Mutational analysis of a minibinder against a winged helix-turn-helix regulator

A lone tyrosine marks the site studied here on a winged helix-turn-helix transcriptional regulator from Actinomycetes. Its ring belongs to a set of strands that also carry leucine and isoleucine, bordered by loops rich in arginine and histidine. All structures were modelled, and every effect on binding should be read as a prediction rather than a measurement.

Target sequence: MPAFNPDDAGPGYLYVRVADHITARIDVGELRPGARIPGERDLAAEYGVSLGTIRKTARVLRARGLVITLRHKGTYIRHPDARNATTHDSGTGGRGHFEPFPS

Starting minibinder, 88 residues: MITLEDIQLILLTDVPGNDDAYYEFKKLERENPGDAPSVVLFRFVSRLPRKARRKFRKALREALEEPDISPEARRELRELARRLARSQ

Predicted structure:
């Protein structure tokens, strides 16, 4: 995956663009099901964004059904079967979305 | 809410010496339709080397401390813990 640039003039809120980038990494297999996502501080440094942005990003990823958070262990990538390939809103499930890999 | 499937994936992804444990478990599950998840998990975990079983039991106790696990997951994981304790 290409690196994320927080300074690019992209469409939408920064935290959504970060969420889209992480979603793409999951889809291409860089982030595997069951893998733990780096802690919020490490992820913020990696993406060049604030902790607040990463916390909003995490909420988006959870709302998309892509991750789950355990208080004592961290945030983990869910299995593609837990994500329905058609769980996006009918017909327009977020413009610029890409479908999850089939499992 | 954290489902049973979420916990199964997380616990079975970090099994020492077995990067494919989750998928092996899902195969065993498909081979034993009608068996409760705790029963299939018990059979699978019982096959693991002693070190991996000990690590799994520790992670299981920690998972049971999660406040947001579903009632189904809590019931099945408690049953699994009871089975593992009796088999020592």
């Amino acid at each position: 995956m290409p690196a994320f640039n927080p300074d690019d003039a992209g469409p939408g809120y920064l935290y959504v663009r970060v969420a889209d980038h992480i979603t793409a990494r999951i889809d291409v297999g860089e982030l595997r099901p069951g893998a733990r996502i780096p802690g919020e501080r490490d992820l913020a440094a990696e993406y060049g964004v604030s902790l607040g942005t990463i916390r909003k990003t995490a909420r988006v990823l959870r709302a998309r059904g892509l991750v789950i958070t355990l208080r004592h262990k961290g945030t983990y990538i869910r299995h593609p079967d837990a994500r329905n390939a058609t769980t996006h809103d009918s017909g327009t499930g977020g413009r610029g979305h890409f479908e999850p890999f089939p499992s | 809410m954290i489902t049973l499937e979420d916990i199964q994936l997380i616990l079975l992804t970090d099994v020492p010496g077995n990067d494919d444990a989750y998928y092996e478990f899902k195969k065993l599950e498909r081979e034993n339709p009608g068996d409760a998840p705790s029963v299939v998990l018990f059979r699978f975990v019982s096959r693991l080397p002693r070190k991996a079983r000990r690590k799994f039991r520790k992670a299981l106790r920690e998972a049971l401390e999660e406040p947001d696990i579903s009632p189904e997951a809590r019931r099945e994981l408690r049953e699994l813990a009871r089975r593992l304790a009796r088999s020592q």

Initially, the binder's first helix lay against the target's strands and the loops bearing P33 and H79. Its second helix also reached target H79, while the loop after its fourth helix met target L70 and R71. In each round, a script introduced mutations into the running best binder.

1. The mutations were L to V at position 9 and E to M at position 62. In the first helix, L9 had rested against target P33, G34, R78 and H79; in the fourth, E62 had grazed target K73. Predicted affinity fell, and no reliable pose emerged. Valine may have been too short to span both target loops, although its effect was not isolated.

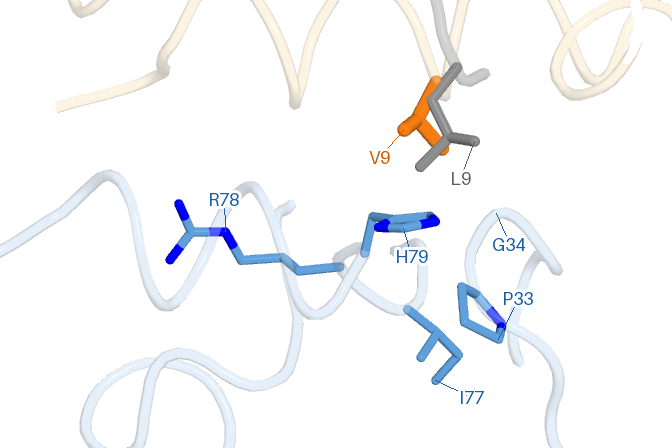
L to V at position 9 near target P33, G34, R78 and H79, with the old side chain gray, the new one orange and target residues blue. In every panel, a dashed line is a polar contact in that particular model; some don't hold up in repeat predictions, and the text doesn't count them.

2. This round combined L to F at positions 9 and 12, I to V at position 10, and E to D at position 66. L9 had bridged the target loops, I10 had touched target L70 and Y76, E66 had met target L70 and R71, and L12 had lacked a steady partner. The calculation disfavored the combination. Its placement was uncertain, leaving the cause unresolved.

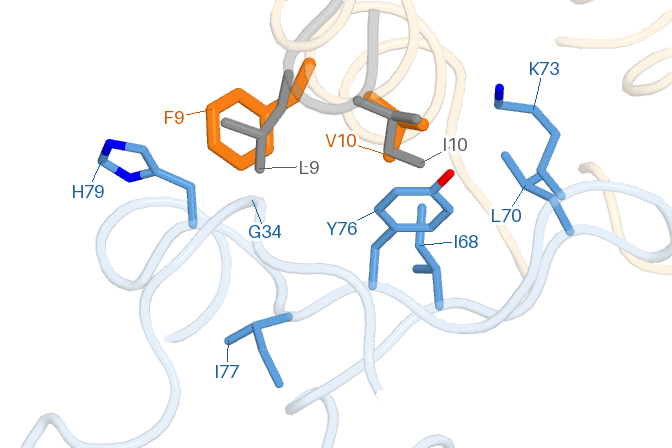
L to F at position 9 and I to V at position 10, with target G34, L70, Y76 and H79.

3. I to Y at position 2, T to Q at position 3 and E to Y at position 62 came together. In the opening loop, I2 had leaned on target I68 and L70, while T3 and E62 had brushed target R78 and K73, respectively. Predicted affinity was lower, without a dependable pose. Tyrosine may have been too bulky at position 2.

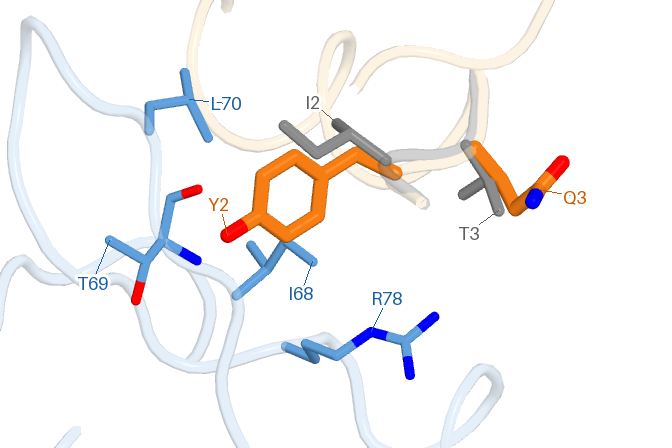
I to Y at position 2 and T to Q at position 3, overlaid on the earlier pose beside target I68, L70 and R78.

4. D to Y at position 19 replaced a second-helix residue with no steady target contact. Predicted affinity was essentially unchanged, and the mutation was not kept. The tyrosine also found no lasting partner, which probably explained the indifference.

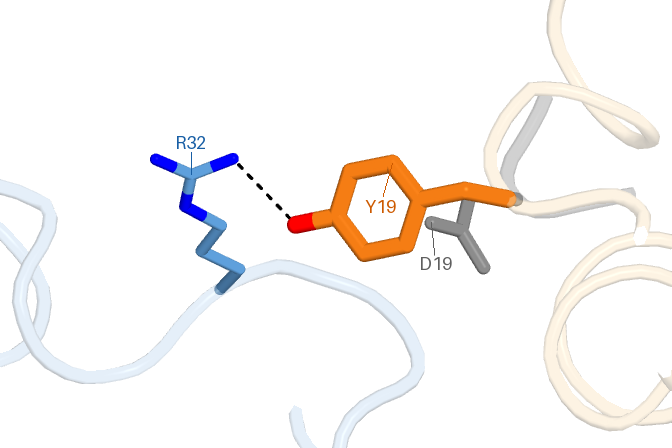
D to Y at position 19, with target R32.

5. M to Y at position 1 accompanied L to T at position 9. M1 had skimmed target I68, and L9 had lain between the target's P33 and H79 loops. The modelled interface deteriorated, and the binder could not be placed reliably. A small, polar threonine plausibly supplied too little nonpolar surface.

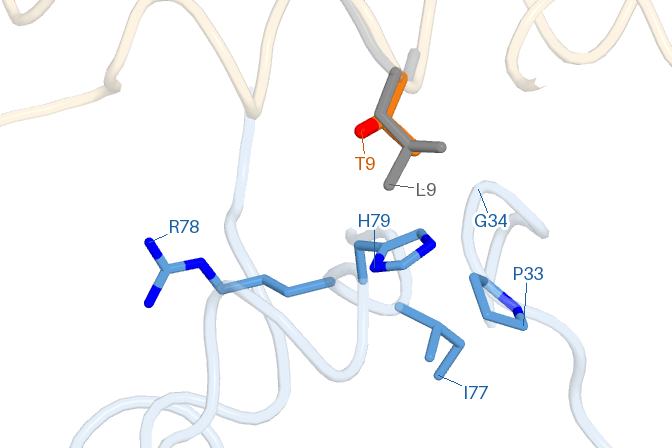
L to T at position 9, overlaid on the earlier pose beside target P33, G34, R78 and H79.

6. I to V at position 10 shortened a first-helix side chain that had touched target L70 and Y76. Predicted affinity rose, and this variant became the running best. Valine kept both partners and added target K73. Losing one carbon may have let the helix settle more comfortably against the strands while remaining hydrophobic.

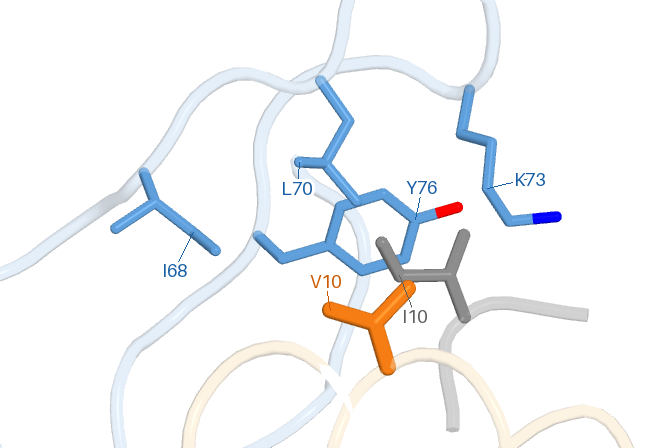
I to V at position 10, with target I68, L70, K73 and Y76.

7. The mutations were E to N at position 5, L to V at position 9, Y to L at position 22 and R to E at position 30. L9 and Y22 had shared target H79, E5 had grazed target A82, and R30 had made no steady contact. Predicted affinity fell sharply, with no trustworthy pose. Shrinking both partners of the histidine may have contributed.

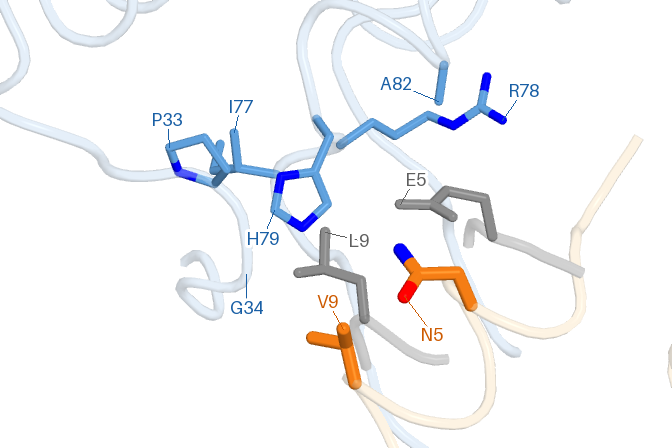
L to V at position 9 and E to N at position 5, with target P33, H79 and A82.

8. This round joined I to M at position 7, L to Q at position 9, V to I at position 10 and E to W at position 66. I7 had brushed target L70, which V10 and E66 contacted more fully, and L9 had spanned the target loops. The calculation strongly disfavored the set. No pose was secure, but polar glutamine and the reversal of round 6 were plausible costs.

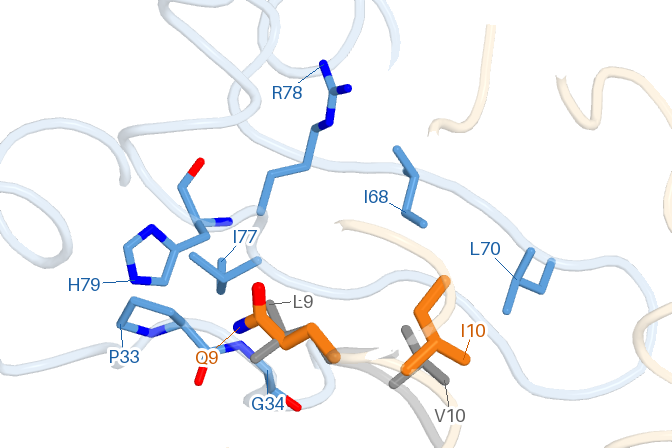
L to Q at position 9 and V to I at position 10, overlaid on the earlier pose beside target P33, L70 and H79.

9. D to S at position 6 came with L to F at position 9, Y to I at position 23 and E to D at position 65. D6 had formed a salt bridge with target R78, also a partner of L9; E65 had grazed target R71 and H72, and Y23 had no steady partner by then. Predicted affinity was much lower and the pose unresolved, possibly because serine could not preserve the charge pair.

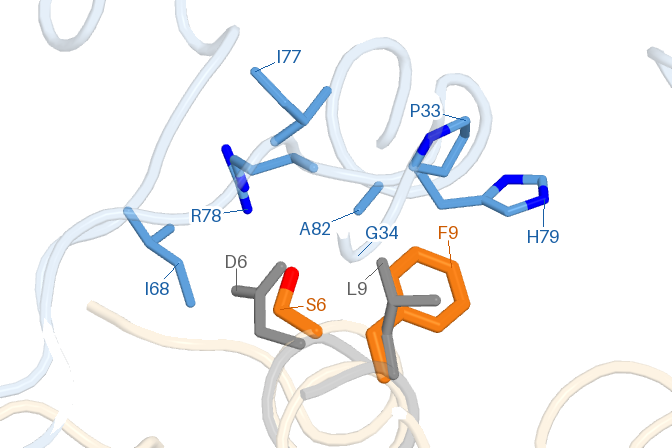
L to F at position 9 and D to S at position 6, overlaid on the earlier pose beside target P33, I68, R78 and H79.

10. D to E at position 6 lengthened the residue that had touched target I68 and paired with target R78. The modelled interface deteriorated severely, leaving no reliable placement. Since the charge was conserved, this position probably depended on the shorter reach and geometry of aspartate.

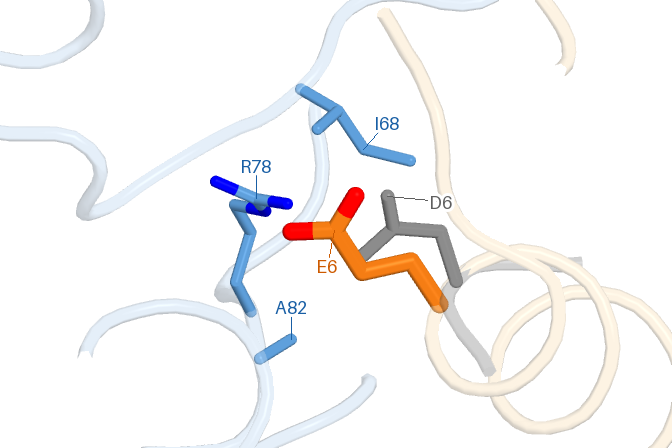
D to E at position 6, overlaid on the earlier pose beside target I68, R78 and A82.

11. The mutations were D to Q at position 14, D to Y at position 19, A to V at position 63 and I to L at position 69, all at sites without steady target contact. The calculation favored the set, which was carried forward. Q14 met target Y76, V63 brushed target K73, and binder E62 gained a salt bridge to that lysine as V10 lost contact with it. Y19 and L69 remained unengaged. The new contacts may have helped, but no single mutation could be credited.

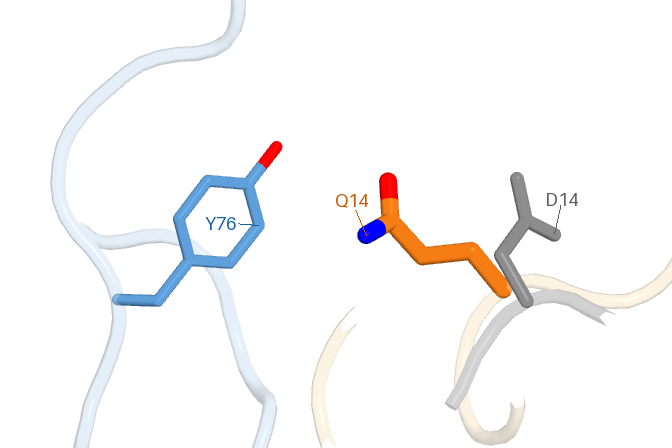
D to Q at position 14, with target Y76.

12. L to F at position 9 was paired with V to Q at position 15. L9 had contacted target P33, G34, R78 and H79, whereas V15, in a loop, had no steady partner. Predicted affinity was higher, and both were retained. F9 lay against target P33, G34, H79 and F101, while Q15 stayed free. Binder P16 reached target A35, Y19 hydrogen-bonded to the target's P33 backbone, and E62 exchanged target K73 for H72; binder T13 and Q14 lost their contacts. The larger ring may have reseated this region, although rounds 2 and 9 suggested that any benefit depended on context.

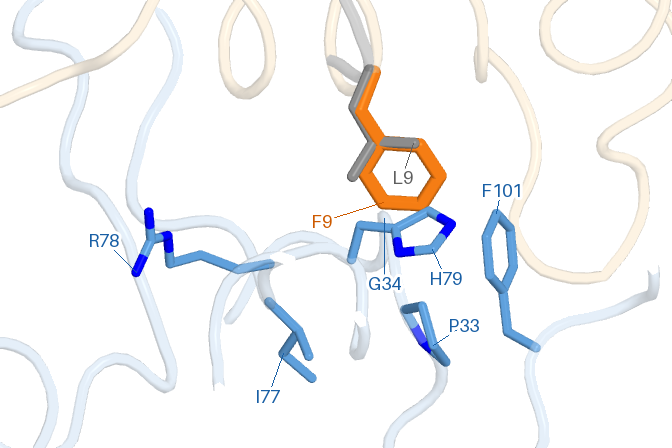
L to F at position 9, with the old binder overlaid on the new pose beside target P33, G34, H79 and F101.

13. This round combined F to Q at position 9, Y to D at position 19, S to M at position 46 and E to D at position 66. Both rings had touched target P33 and F101, E66 had met target L70 and R71, and third-helix S46 had no steady contact. Predicted affinity fell steeply, and placement became uncertain. Exchanging both aromatics for polar groups probably removed useful packing.

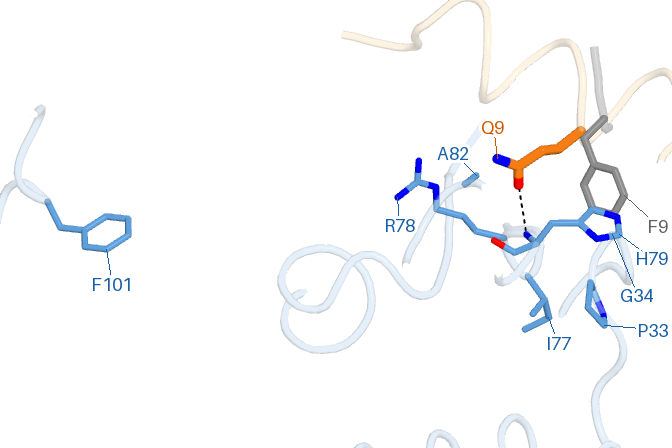
F to Q at position 9, with target P33, G34, H79 and F101.

14. Y to D at position 19 and E to D at position 66 altered residues that had hydrogen-bonded to the target backbone at P33 and R71, respectively. The modelled interface deteriorated. In a shifted pose, D19 lacked a partner, and D66 kept its hydrogen bond but lost its packing. Binder Q14 bonded to the target's G34 backbone and E62 returned to target K73, but contacts with target A35, H72 and F101 disappeared. The polar gains apparently did not repay the lost packing.

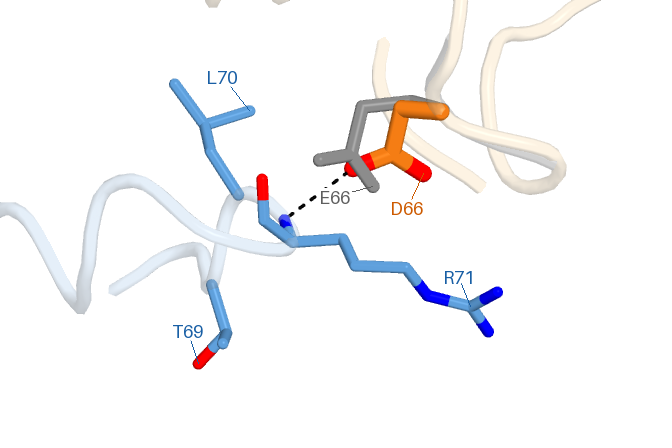
E to D at position 66, with the old binder overlaid on the new pose beside target T69, L70 and R71.

15. The mutations were F to R at position 9, P to V at position 16 and Y to D at position 19, whose original residues had together covered target P33 through A35. Predicted affinity was far lower. The binder shifted: R9 held only target P33 and H79, V16 disengaged, and D19 and E62 formed salt bridges with target R32 and K73. Charge pairs again seemed a poor substitute for nonpolar coverage.

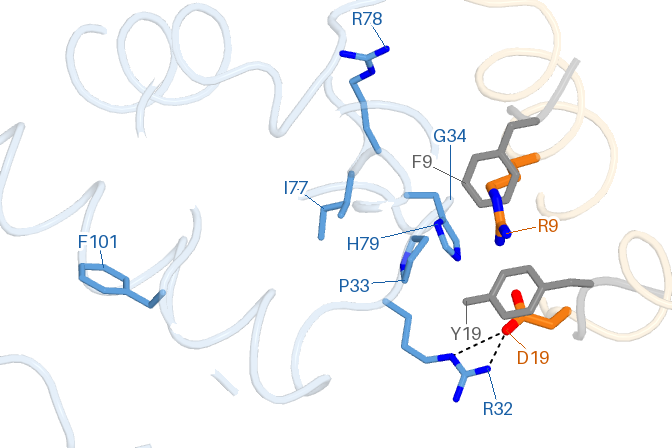
F to R at position 9 and Y to D at position 19, with target R32, P33, H79 and F101.

16. I to E at position 2 placed a charge where the binder had rested on target L70. The calculation strongly disfavored it. Glutamate touched target I68 instead, and binder F9 and Y19 both lost target F101. A carboxylate is costly to remove from water and probably suited this hydrophobic patch poorly.

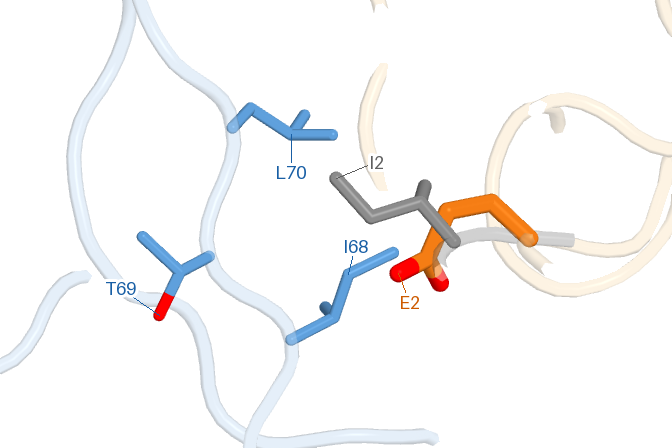
I to E at position 2, with target I68, T69 and L70.

17. L to F at position 11 accompanied K to R at position 27 and P to E at position 67. L11 had pressed against target K73 and P67 against target R71, while K27 had no steady partner. Predicted affinity rose, making this the running best. F11 only grazed the lysine, and neither R27 nor E67 held a contact, so the contacts did not explain the gain.

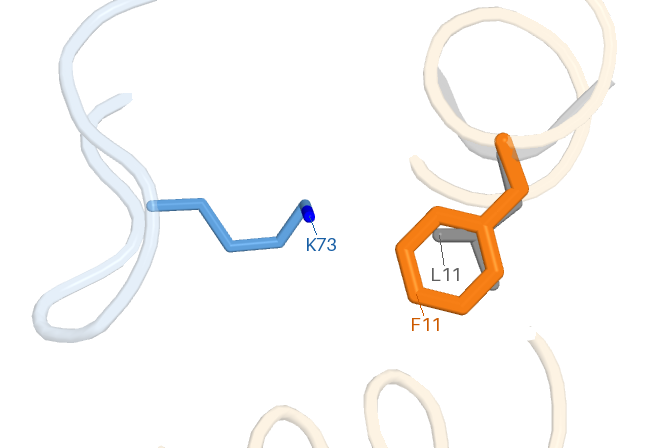
L to F at position 11, with target K73.

18. This round joined D to P at position 6, V to E at position 10, A to Q at position 59 and E to I at position 62. On the target, D6 had engaged I68 and R78, V10 had met Y76, A59 had brushed K73, and E62 had touched H72. The modelled interface deteriorated greatly, with no credible pose. Proline within a helix, the missing salt bridge and a charge at position 10 were all possible causes.

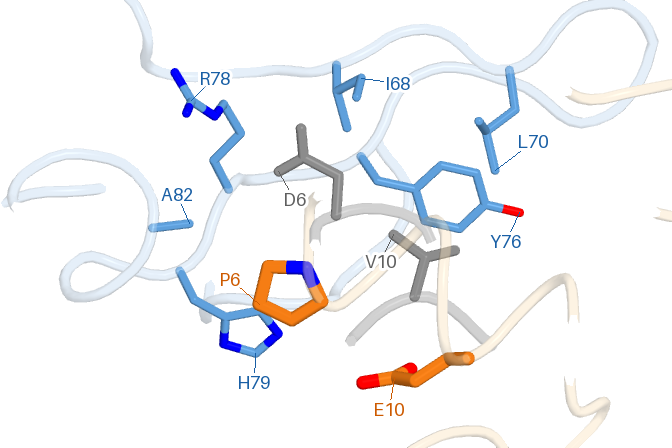
D to P at position 6 and V to E at position 10, with target I68, L70, Y76 and R78.

19. Y to L at position 19 came with E to H at position 65. Y19 had touched and hydrogen-bonded to target P33, and E65 had hydrogen-bonded to target R71 and H72. Predicted affinity fell. As the pose moved, binder L19 and P16 disengaged and H65 only skimmed target R71, although V10 gained target I68. Lost hydrogen bonds at both loops probably contributed.

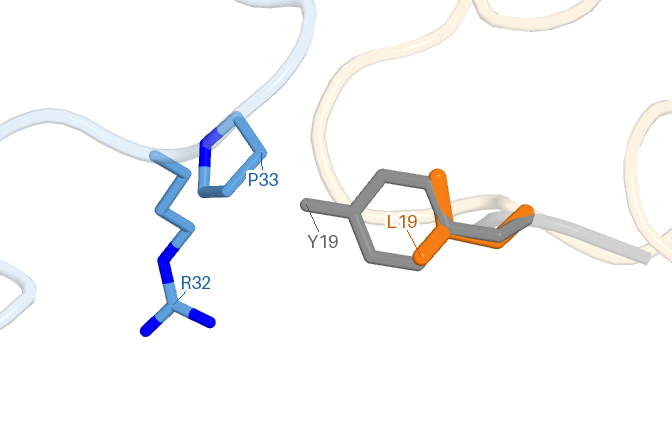
Y to L at position 19, with target R32 and P33.

The overall best design came from round 17 and carried the mutations of rounds 6, 11, 12 and 17. Its predicted affinity was far higher than that of the starting design, and its interface was modelled with confidence.

Final sequence: MITLEDIQFVFLTQQPGNYDAYYEFKRLERENPGDAPSVVLFRFVSRLPRKARRKFRKALREVLEEEDLSPEARRELRELARRLARSQ

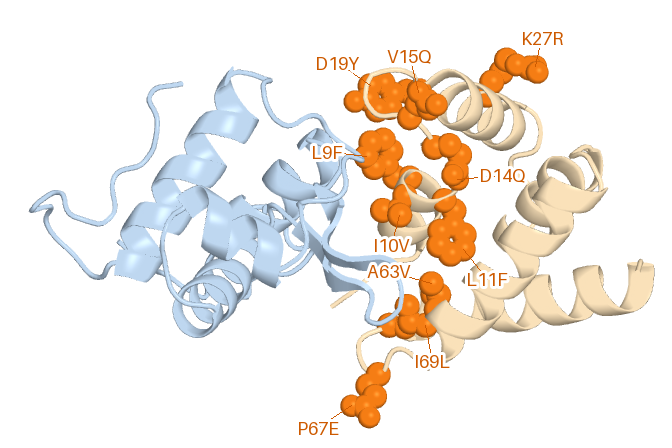
The final complex, with the target pale blue, the binder pale orange and side chains that differ from the start as orange spheres.

For this target, the predictions favored a first helix with aspartate at position 6 to pair with target R78, phenylalanine at position 9 across the target's P33 and H79 loops, and a compact valine at position 10 against target Y76. Around this core, binder P16, Y19 and Y22 supplied rings against target A35, P33 and H79, with Y19 also donating a hydrogen bond. Glutamates at positions 62, 65 and 66 engaged the target's R71 and H72 loop through packing, hydrogen bonds and, for E66, a salt bridge. Single mutations supported the preferences for isoleucine at position 2, aspartate at 6 and valine at 10; the rest were inferred from combined changes and modelled contacts. The calculation disfavored glutamate at positions 2 and 6, as well as combinations that put small, polar or charged residues at position 9, removed the engaged tyrosine at 19, or replaced the glutamate at 66.